Q: The target is a YqcC-like domain-containing protein from Pseudomonadaceae: MSQADWQALSESLAELERLMRELALWSEQAPQPQRMNSRAPFFVDTLAFEEWLQWVFIPRMRVIAEQRAGLPPGCNVTPMGEEAFIHLAGRQQALLTVLARIDRLATRLAD

The starting minibinder is: MTFEEFVKEYSEEENEEEILKLLEELLKILINHFLKKEKRPLSEKERKEKEERLRRIFEANIAWMGPDFEEIFLKKKRRR

Computed backbone of the complex, before any changes:
């Protein structure tokens, strides 16, 4: 049962990356190390939200999906995307849909 | 899970108050970031609603916040 959800999570993470590339939100260079040392939620003081998705969220979720590791309760990053991507004038809708799918899958897979 | 519930589950009892205080300080950073992005003044009611929404967002995503929350909170779960 949950094996299908773990696979769907991995597929949704791949779709998230693909959409971010299509929207020019994906960078080929990592942020400087000091920007990766933030203690703020979502690294809001040093990273744009798309940078946090690419360099923090997606890599960590891929490790979790590969290891089928347990999660703390909840994952609800879609509201952050709604705030961060409003400047895309509607082009972000597919991206937000994938984030919502990821949130639902992570919620189901948490213990 | 509220901050209080998370701390009780995942931190040493003697550190609970300090970790709660840290979480509240980090929430203030998140709140201030988003209030600065507002283009127009918010009413007191609107501001409180946004702060509560941001609290719930943070509480829903504690494991995805800042560096090492997983290491700090989850690995320090109960020692004897």
């Amino acid at each position: 049962m949950s094996q299908a959800d773990w696979q769907a999570l991995s597929e949704s993470l791949a779709e998230l990356e693909r959409l971010m590339r299509e929207l020019a939100l994906w960078s080929e260079q990592a942020p400087q190390p000091q920007r990766m040392n933030s203690r703020a939620p979502f690294f809001v003081d040093t990273l744009a939200f798309e940078e946090w998705l690419q360099w923090v969220f997606i890599p960590r979720m891929r490790v979790i999906a590969e290891q089928r590791a347990g999660l703390p309760p909840g994952c609800n990053v879609t509201p952050m995307g709604e705030e961060a991507f409003i400047h895309l004038a509607g082009r972000q809708q597919a991206l937000l849909t994938v984030l919502a799918r990821i949130d639902r899958l992570a919620t189901r897979l948490a213990d | 899970m509220t901050f209080e519930e998370f701390v009780k589950e995942y931190s040493e009892e003697e550190n609970e108050e300090e970790i709660l205080k840290l979480l509240e300080e980090l929430l203030k950073i998140l709140i201030n970031h988003f209030l600065k992005k507002e283009k127009r003044p918010l009413s007191e009611k609107e501001r409180k609603e946004k702060e509560e929404r941001l609290r719930r967002i943070f509480e829903a995503n504690i494991a995805w916040m800042g560096p090492d929350f997983e290491e700090i909170f989850l690995k320090k779960k109960r020692r004897r």

A: All structures and binding effects here are model predictions, so experiments might show something different.

Q: Binder Phe34 rests against target Met80 and Glu83. Does Phe34Asn enhance binding?

A: No, predicted binding is essentially unaltered, so the start remains the running best. Asparagine only grazes the target, but binder Arg53 gains a hydrogen bond to the backbone of target Pro79, which may compensate.

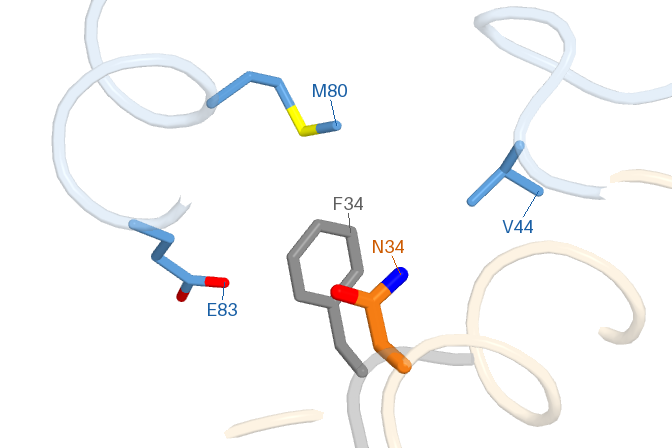
Phe34Asn, with the old side chain gray, the new one orange, and target Val44, Met80 and Glu83 blue. Each close-up shows one of several predicted models, with close polar atoms joined by dashes; the text goes by what most predictions agree on, which may be fewer bonds.

Q: Binder Ala63 touches target Pro72, and its backbone hydrogen-bonds to target Arg60. After Ala63Ile, how well does it bind?

A: Better, by prediction, making this the running best. Isoleucine spans target Pro72 and Pro73, whose nonpolar rings probably suit a larger hydrocarbon. Backbone bonding to target Arg60 passes to binder Trp64 and Gly66.

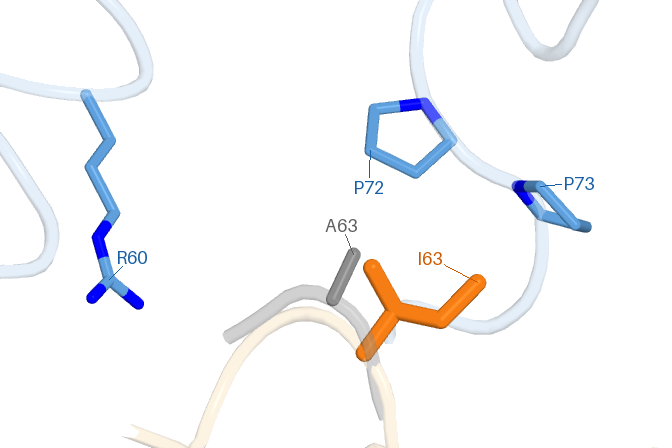
Ala63Ile beside target Arg60, Pro72 and Pro73.

Q: Binder Leu30 contacts target Pro41, while binder Ala60 grazes target Gly74 through Asn76. How does Leu30Ile/Ala60Asn alter recognition?

A: Predicted recognition worsens greatly. Isoleucine still reaches target Pro41 and asparagine remains marginal, while binder Ile63 loses target Pro73. These modest changes don't explain the drop.

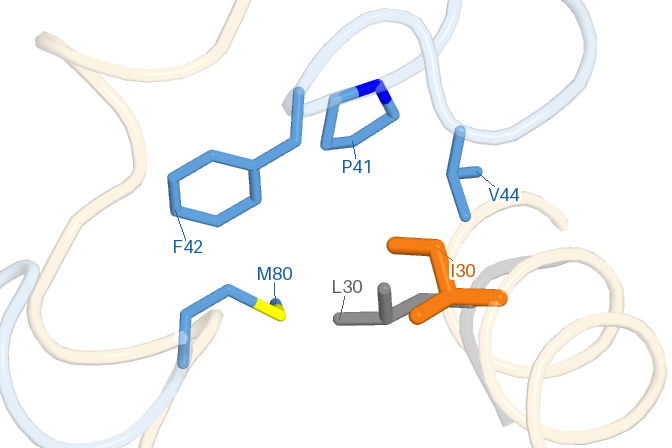
Leu30Ile with target Pro41, Phe42, Val44 and Met80.

Q: Does Tyr10Glu/Phe34Ile/Ala60Gly/Lys77Leu enhance binding? Binder Tyr10 and Ala60 skim the target, Phe34 covers target Met80, and Lys77 pairs with target Asp111.

A: No, predicted binding falls sharply, and no reliable bound arrangement emerges. Losing a salt bridge and placing flexible glycine in a helix could both contribute.

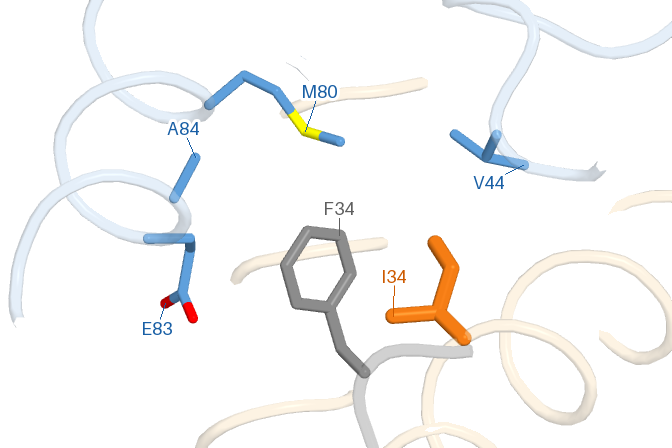
Phe34Ile with target Val44, Met80, Glu83 and Ala84.

Q: Binder His33, Phe58, Gly66 and Phe73 meet target Val44, Pro41, Arg60 and Leu71, respectively. How well does His33Ile/Phe58Ile/Gly66Glu/Phe73Leu bind?

A: Far less well, the model suggests, and its placement is uncertain. Removing three rings may undermine packing, though no single mutation can be blamed.

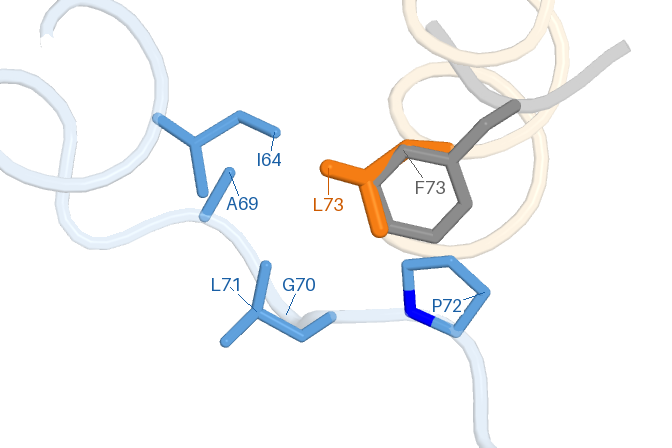
Phe73Leu near target Ile64, Leu71 and Pro72.

Q: How does Asn61Thr/Trp64Phe/Met65Phe/Lys77Tyr alter recognition? Binder Asn61 bonds to target Asn76's backbone, Trp64 nestles against target Phe57 and Met61, Met65 covers target Phe42, and Lys77 pairs with target Asp111.

A: Computed recognition is much worse, with no dependable complex. Changing three closely spaced interface residues plausibly disrupts their joint fit.

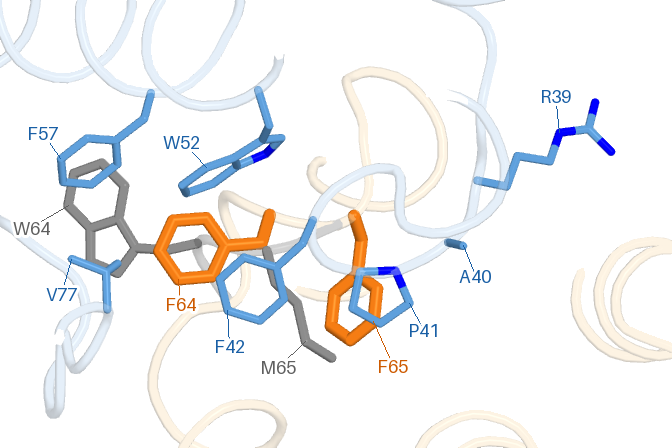
Trp64Phe/Met65Phe among target Pro41, Phe42, Trp52 and Phe57.

Q: Binder His33 leans on target Val44, and Phe73 on target Leu71 and Pro72. Does His33Met/Phe73Ile enhance binding?

A: No, it greatly reduces expected binding, and the candidate cannot be placed reliably. Both replacements are nonpolar, so ring shape may matter at one or both sites.

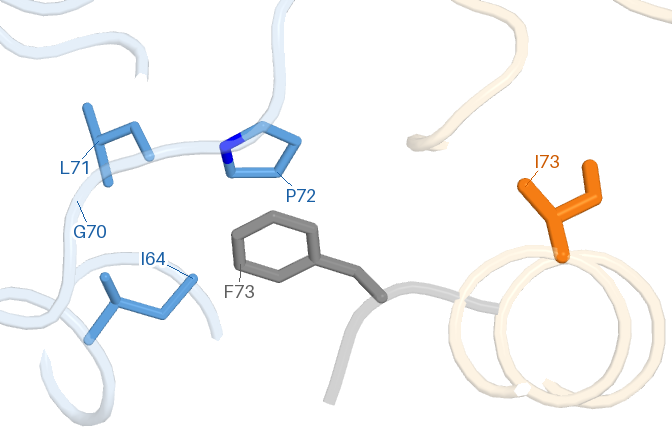
Phe73Ile, overlaid on the earlier design's pose, near target Ile64, Leu71 and Pro72.

Q: Binder Lys37 brushes target Ala84, and Ile63 covers target Pro72 and Pro73. After Lys37Arg/Ile63Tyr, how well does it bind?

A: About as well in the model, so neither mutation is kept. Tyrosine covers the same prolines and arginine stays peripheral, apparently adding little.

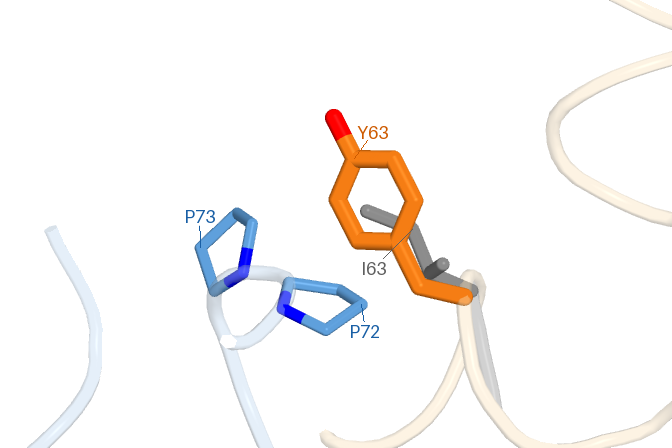
Ile63Tyr against target Pro72 and Pro73.

Q: Binder Leu26 sits against target Pro41. How does Leu26Arg alter recognition?

A: Predicted recognition is about unchanged, and the running best stands. Arginine keeps that contact and hydrogen-bonds to target Arg39's backbone, but the neighbouring positive charges may cancel the benefit.

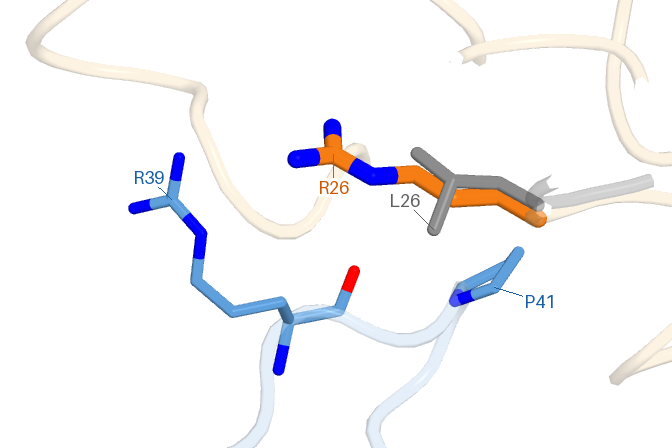
Leu26Arg beside target Arg39 and Pro41.

Q: Does Leu26Ile/Ala60Asn/Pro67Glu/Lys77Phe enhance binding? Binder Leu26 meets target Pro41, Ala60 skims target Asn76, Pro67 touches target Arg39 and Phe43, and Lys77 pairs with target Asp111.

A: No, computed binding is far weaker, without a trustworthy structure. Losing proline's rigidity or lysine's charge may contribute.

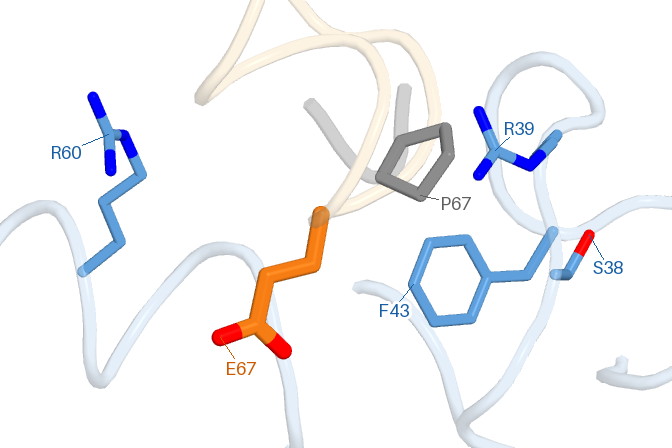
Pro67Glu with target Ser38, Arg39, Phe43 and Arg60.

Q: Binder Phe34 covers target Met80, and Trp64 fills a pocket including target Phe57, Met61 and Leu71. How well does Phe34His/Trp64Leu bind?

A: Much less well, by prediction, with no convincing placement. Since binder position 34 tolerates asparagine in the starting design, an underfilled tryptophan pocket is the likelier cause.

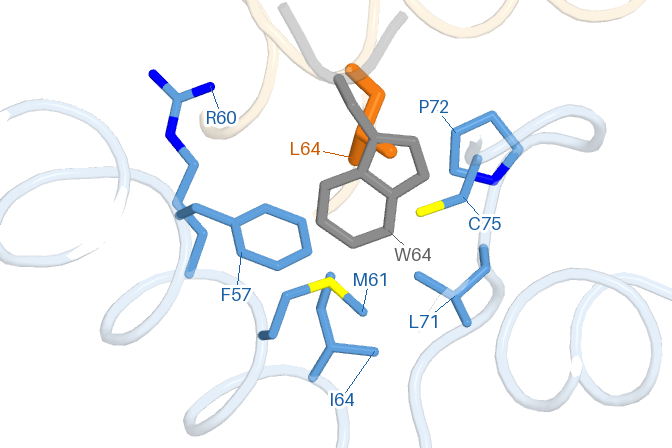
Trp64Leu among target Phe57, Met61, Ile64 and Leu71.

Q: How does Leu26Arg/Ala60Leu/Asp68Glu/Phe73Tyr alter recognition? Binder Leu26 touches target Pro41, Ala60 grazes target Asn76, Asp68 pairs with target Arg39, and Phe73 meets target Leu71 and Pro72.

A: Predicted recognition improves greatly, and all four mutations enter the running best. Binder Arg26 bonds to target Arg39's backbone, while binder Glu68 keeps the salt bridge and adds packing there. Leucine lies against target Asn76, and tyrosine against target Pro73. Because Leu26Arg alone is neutral, the gain probably needs at least one of the others.

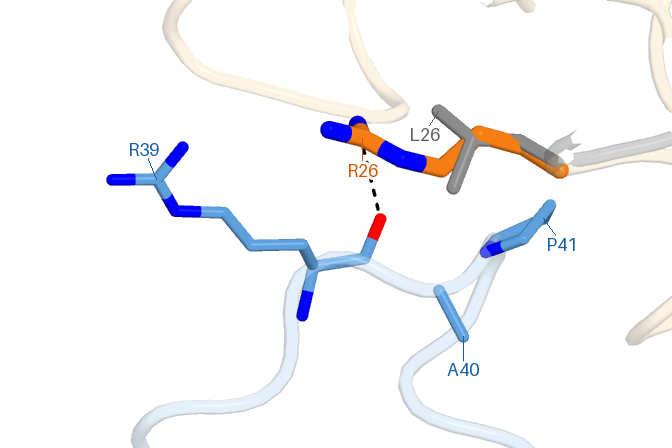
Leu26Arg with target Arg39, Ala40 and Pro41.

Q: Binder Phe34 still contacts target Met80 and Glu83. Does Phe34Val enhance binding?

A: No, it reduces modelled binding. Valine loses target Met80, and binder His33 loses a hydrogen bond to target Val44. With asparagine tolerated earlier, size alone seems an insufficient explanation; valine's poorer fit to helices or the changed background may matter.

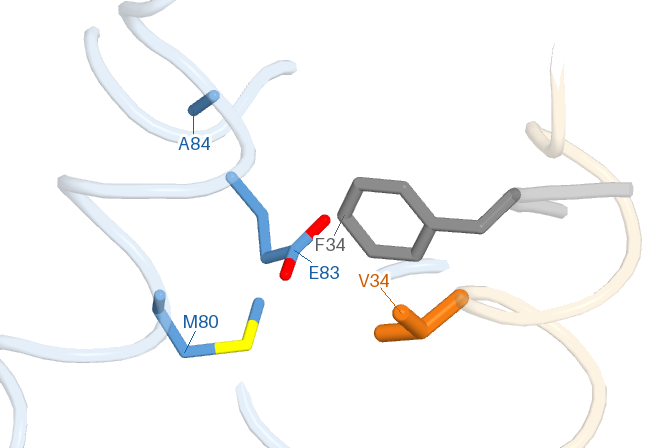
Phe34Val near target Met80, Glu83 and Ala84.

Q: Binder Arg26 and Pro67 touch target Arg39, Trp64 occupies its pocket, and Lys77 pairs with target Asp111. After Arg26Trp/Trp64Met/Pro67Glu/Lys77His, how well does it bind?

A: Far less well, as computed. The binder shifts, methionine retains only target Cys75, and the new glutamate and histidine make no lasting contact. The vacated pocket is probably a major cost.

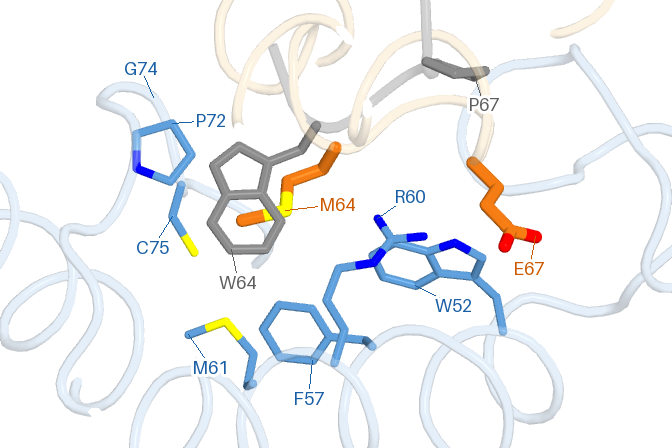
Trp64Met/Pro67Glu with target Trp52, Phe57, Arg60 and Cys75.

Q: Binder Met65 lies on target Pro41 and Phe42, while binder Gly66 now lacks a consistent partner. How does Met65Ser/Gly66Ser alter recognition?

A: Predicted recognition improves, and both are carried forward. Binder Ser65 keeps those contacts and makes a backbone-to-backbone hydrogen bond with target Phe42, while Ser66 grazes target Pro41. Binder Trp64 also reaches target Ile64, although binder Glu68 loses its salt bridge. The pair may let the binder settle closer.

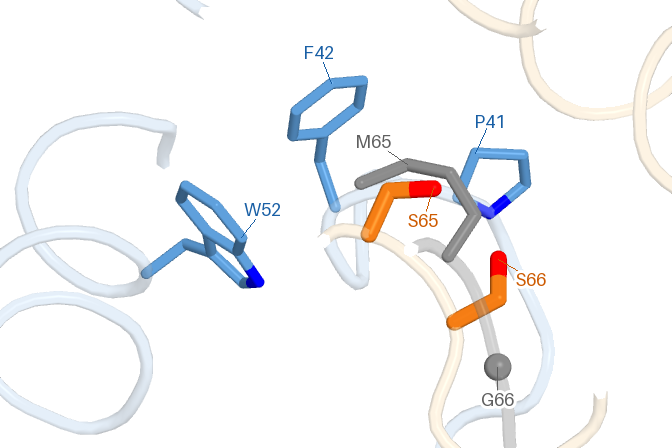
Met65Ser/Gly66Ser beside target Pro41, Phe42 and Trp52.

Q: Binder Arg26 and Asn61 bond to the backbones of target Arg39 and Asn76, respectively, while binder Tyr73 and Lys77 engage target Asp111. Does Arg26Lys/Asn61Asp/Tyr73Lys/Lys77Ser enhance binding?

A: No, expected binding drops steeply. Both backbone bonds persist, but the links to target Asp111 vanish along with tyrosine's packing. Those losses, or a partly buried aspartate charge, could be responsible.

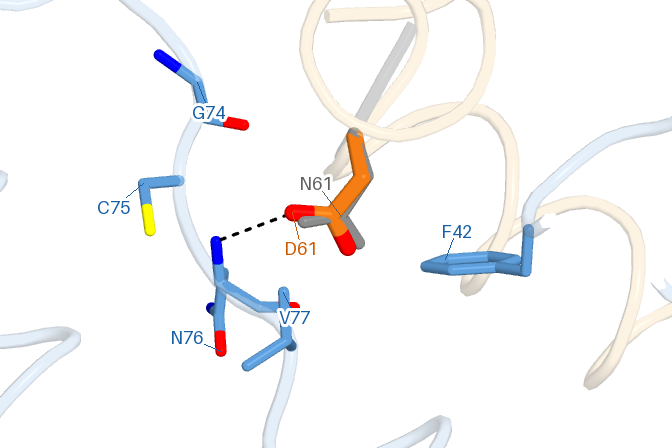
Asn61Asp among target Phe42, Asn76 and Val77.

Q: Binder Leu60 rests on target Asn76. After Leu60Gln, how well does it bind?

A: About as well, by prediction, so leucine stays. Glutamine keeps the contact and adds a hydrogen bond, which may only repay the cost of shedding water.

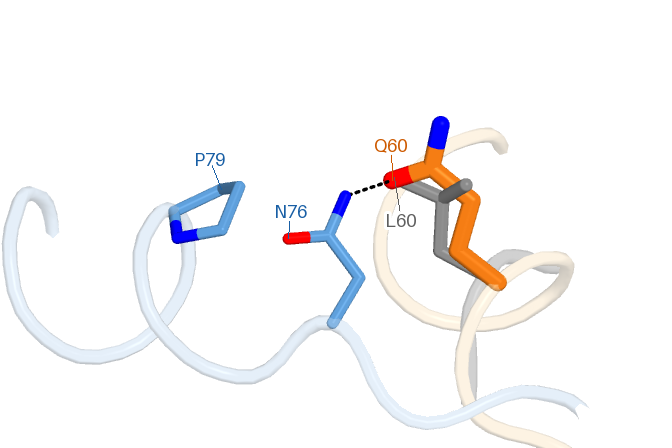
Leu60Gln beside target Asn76 and Pro79.

Q: Which candidate is best overall?

A: The one carrying Leu26Arg/Ala60Leu/Ala63Ile/Met65Ser/Gly66Ser/Asp68Glu/Phe73Tyr, predicted to bind far better than the start: MTFEEFVKEYSEEENEEEILKLLEERLKILINHFLKKEKRPLSEKERKEKEERLRRIFELNIIWSSPEFEEIYLKKKRRR

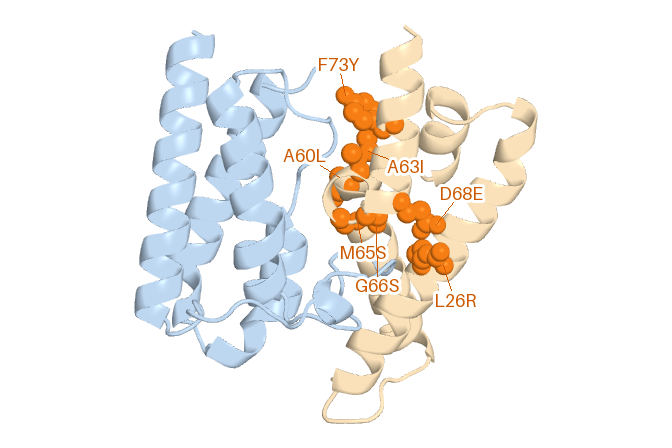
The final complex, with the target pale blue, the binder pale orange, and side chains differing from the start as orange spheres.

Q: What does this target want from a binder?

A: The predictions favor binder Trp64 in the largely nonpolar pocket around target Phe57, Met61 and Leu71, with isoleucine or tyrosine at binder position 63 against the adjoining prolines. They also favor serines at binder positions 65 and 66, as a pair, and leucine or glutamine at 60 to reach target Asn76.

Around this core, binder Arg26, His33 and Asn61 hydrogen-bond to target backbone, Phe34 covers target Met80, and Tyr73 and Lys77 offer a hydroxyl and a positive charge to target Asp111. Binder Lys50 and Arg53 complement target Glu83.

The predictions disfavor valine at binder position 34. They also disfavor candidates that shrink the binder's Trp64, remove its rings at 33 or 73, or replace its Asn61, Pro67 or Lys77, though those warnings rest on combined mutations.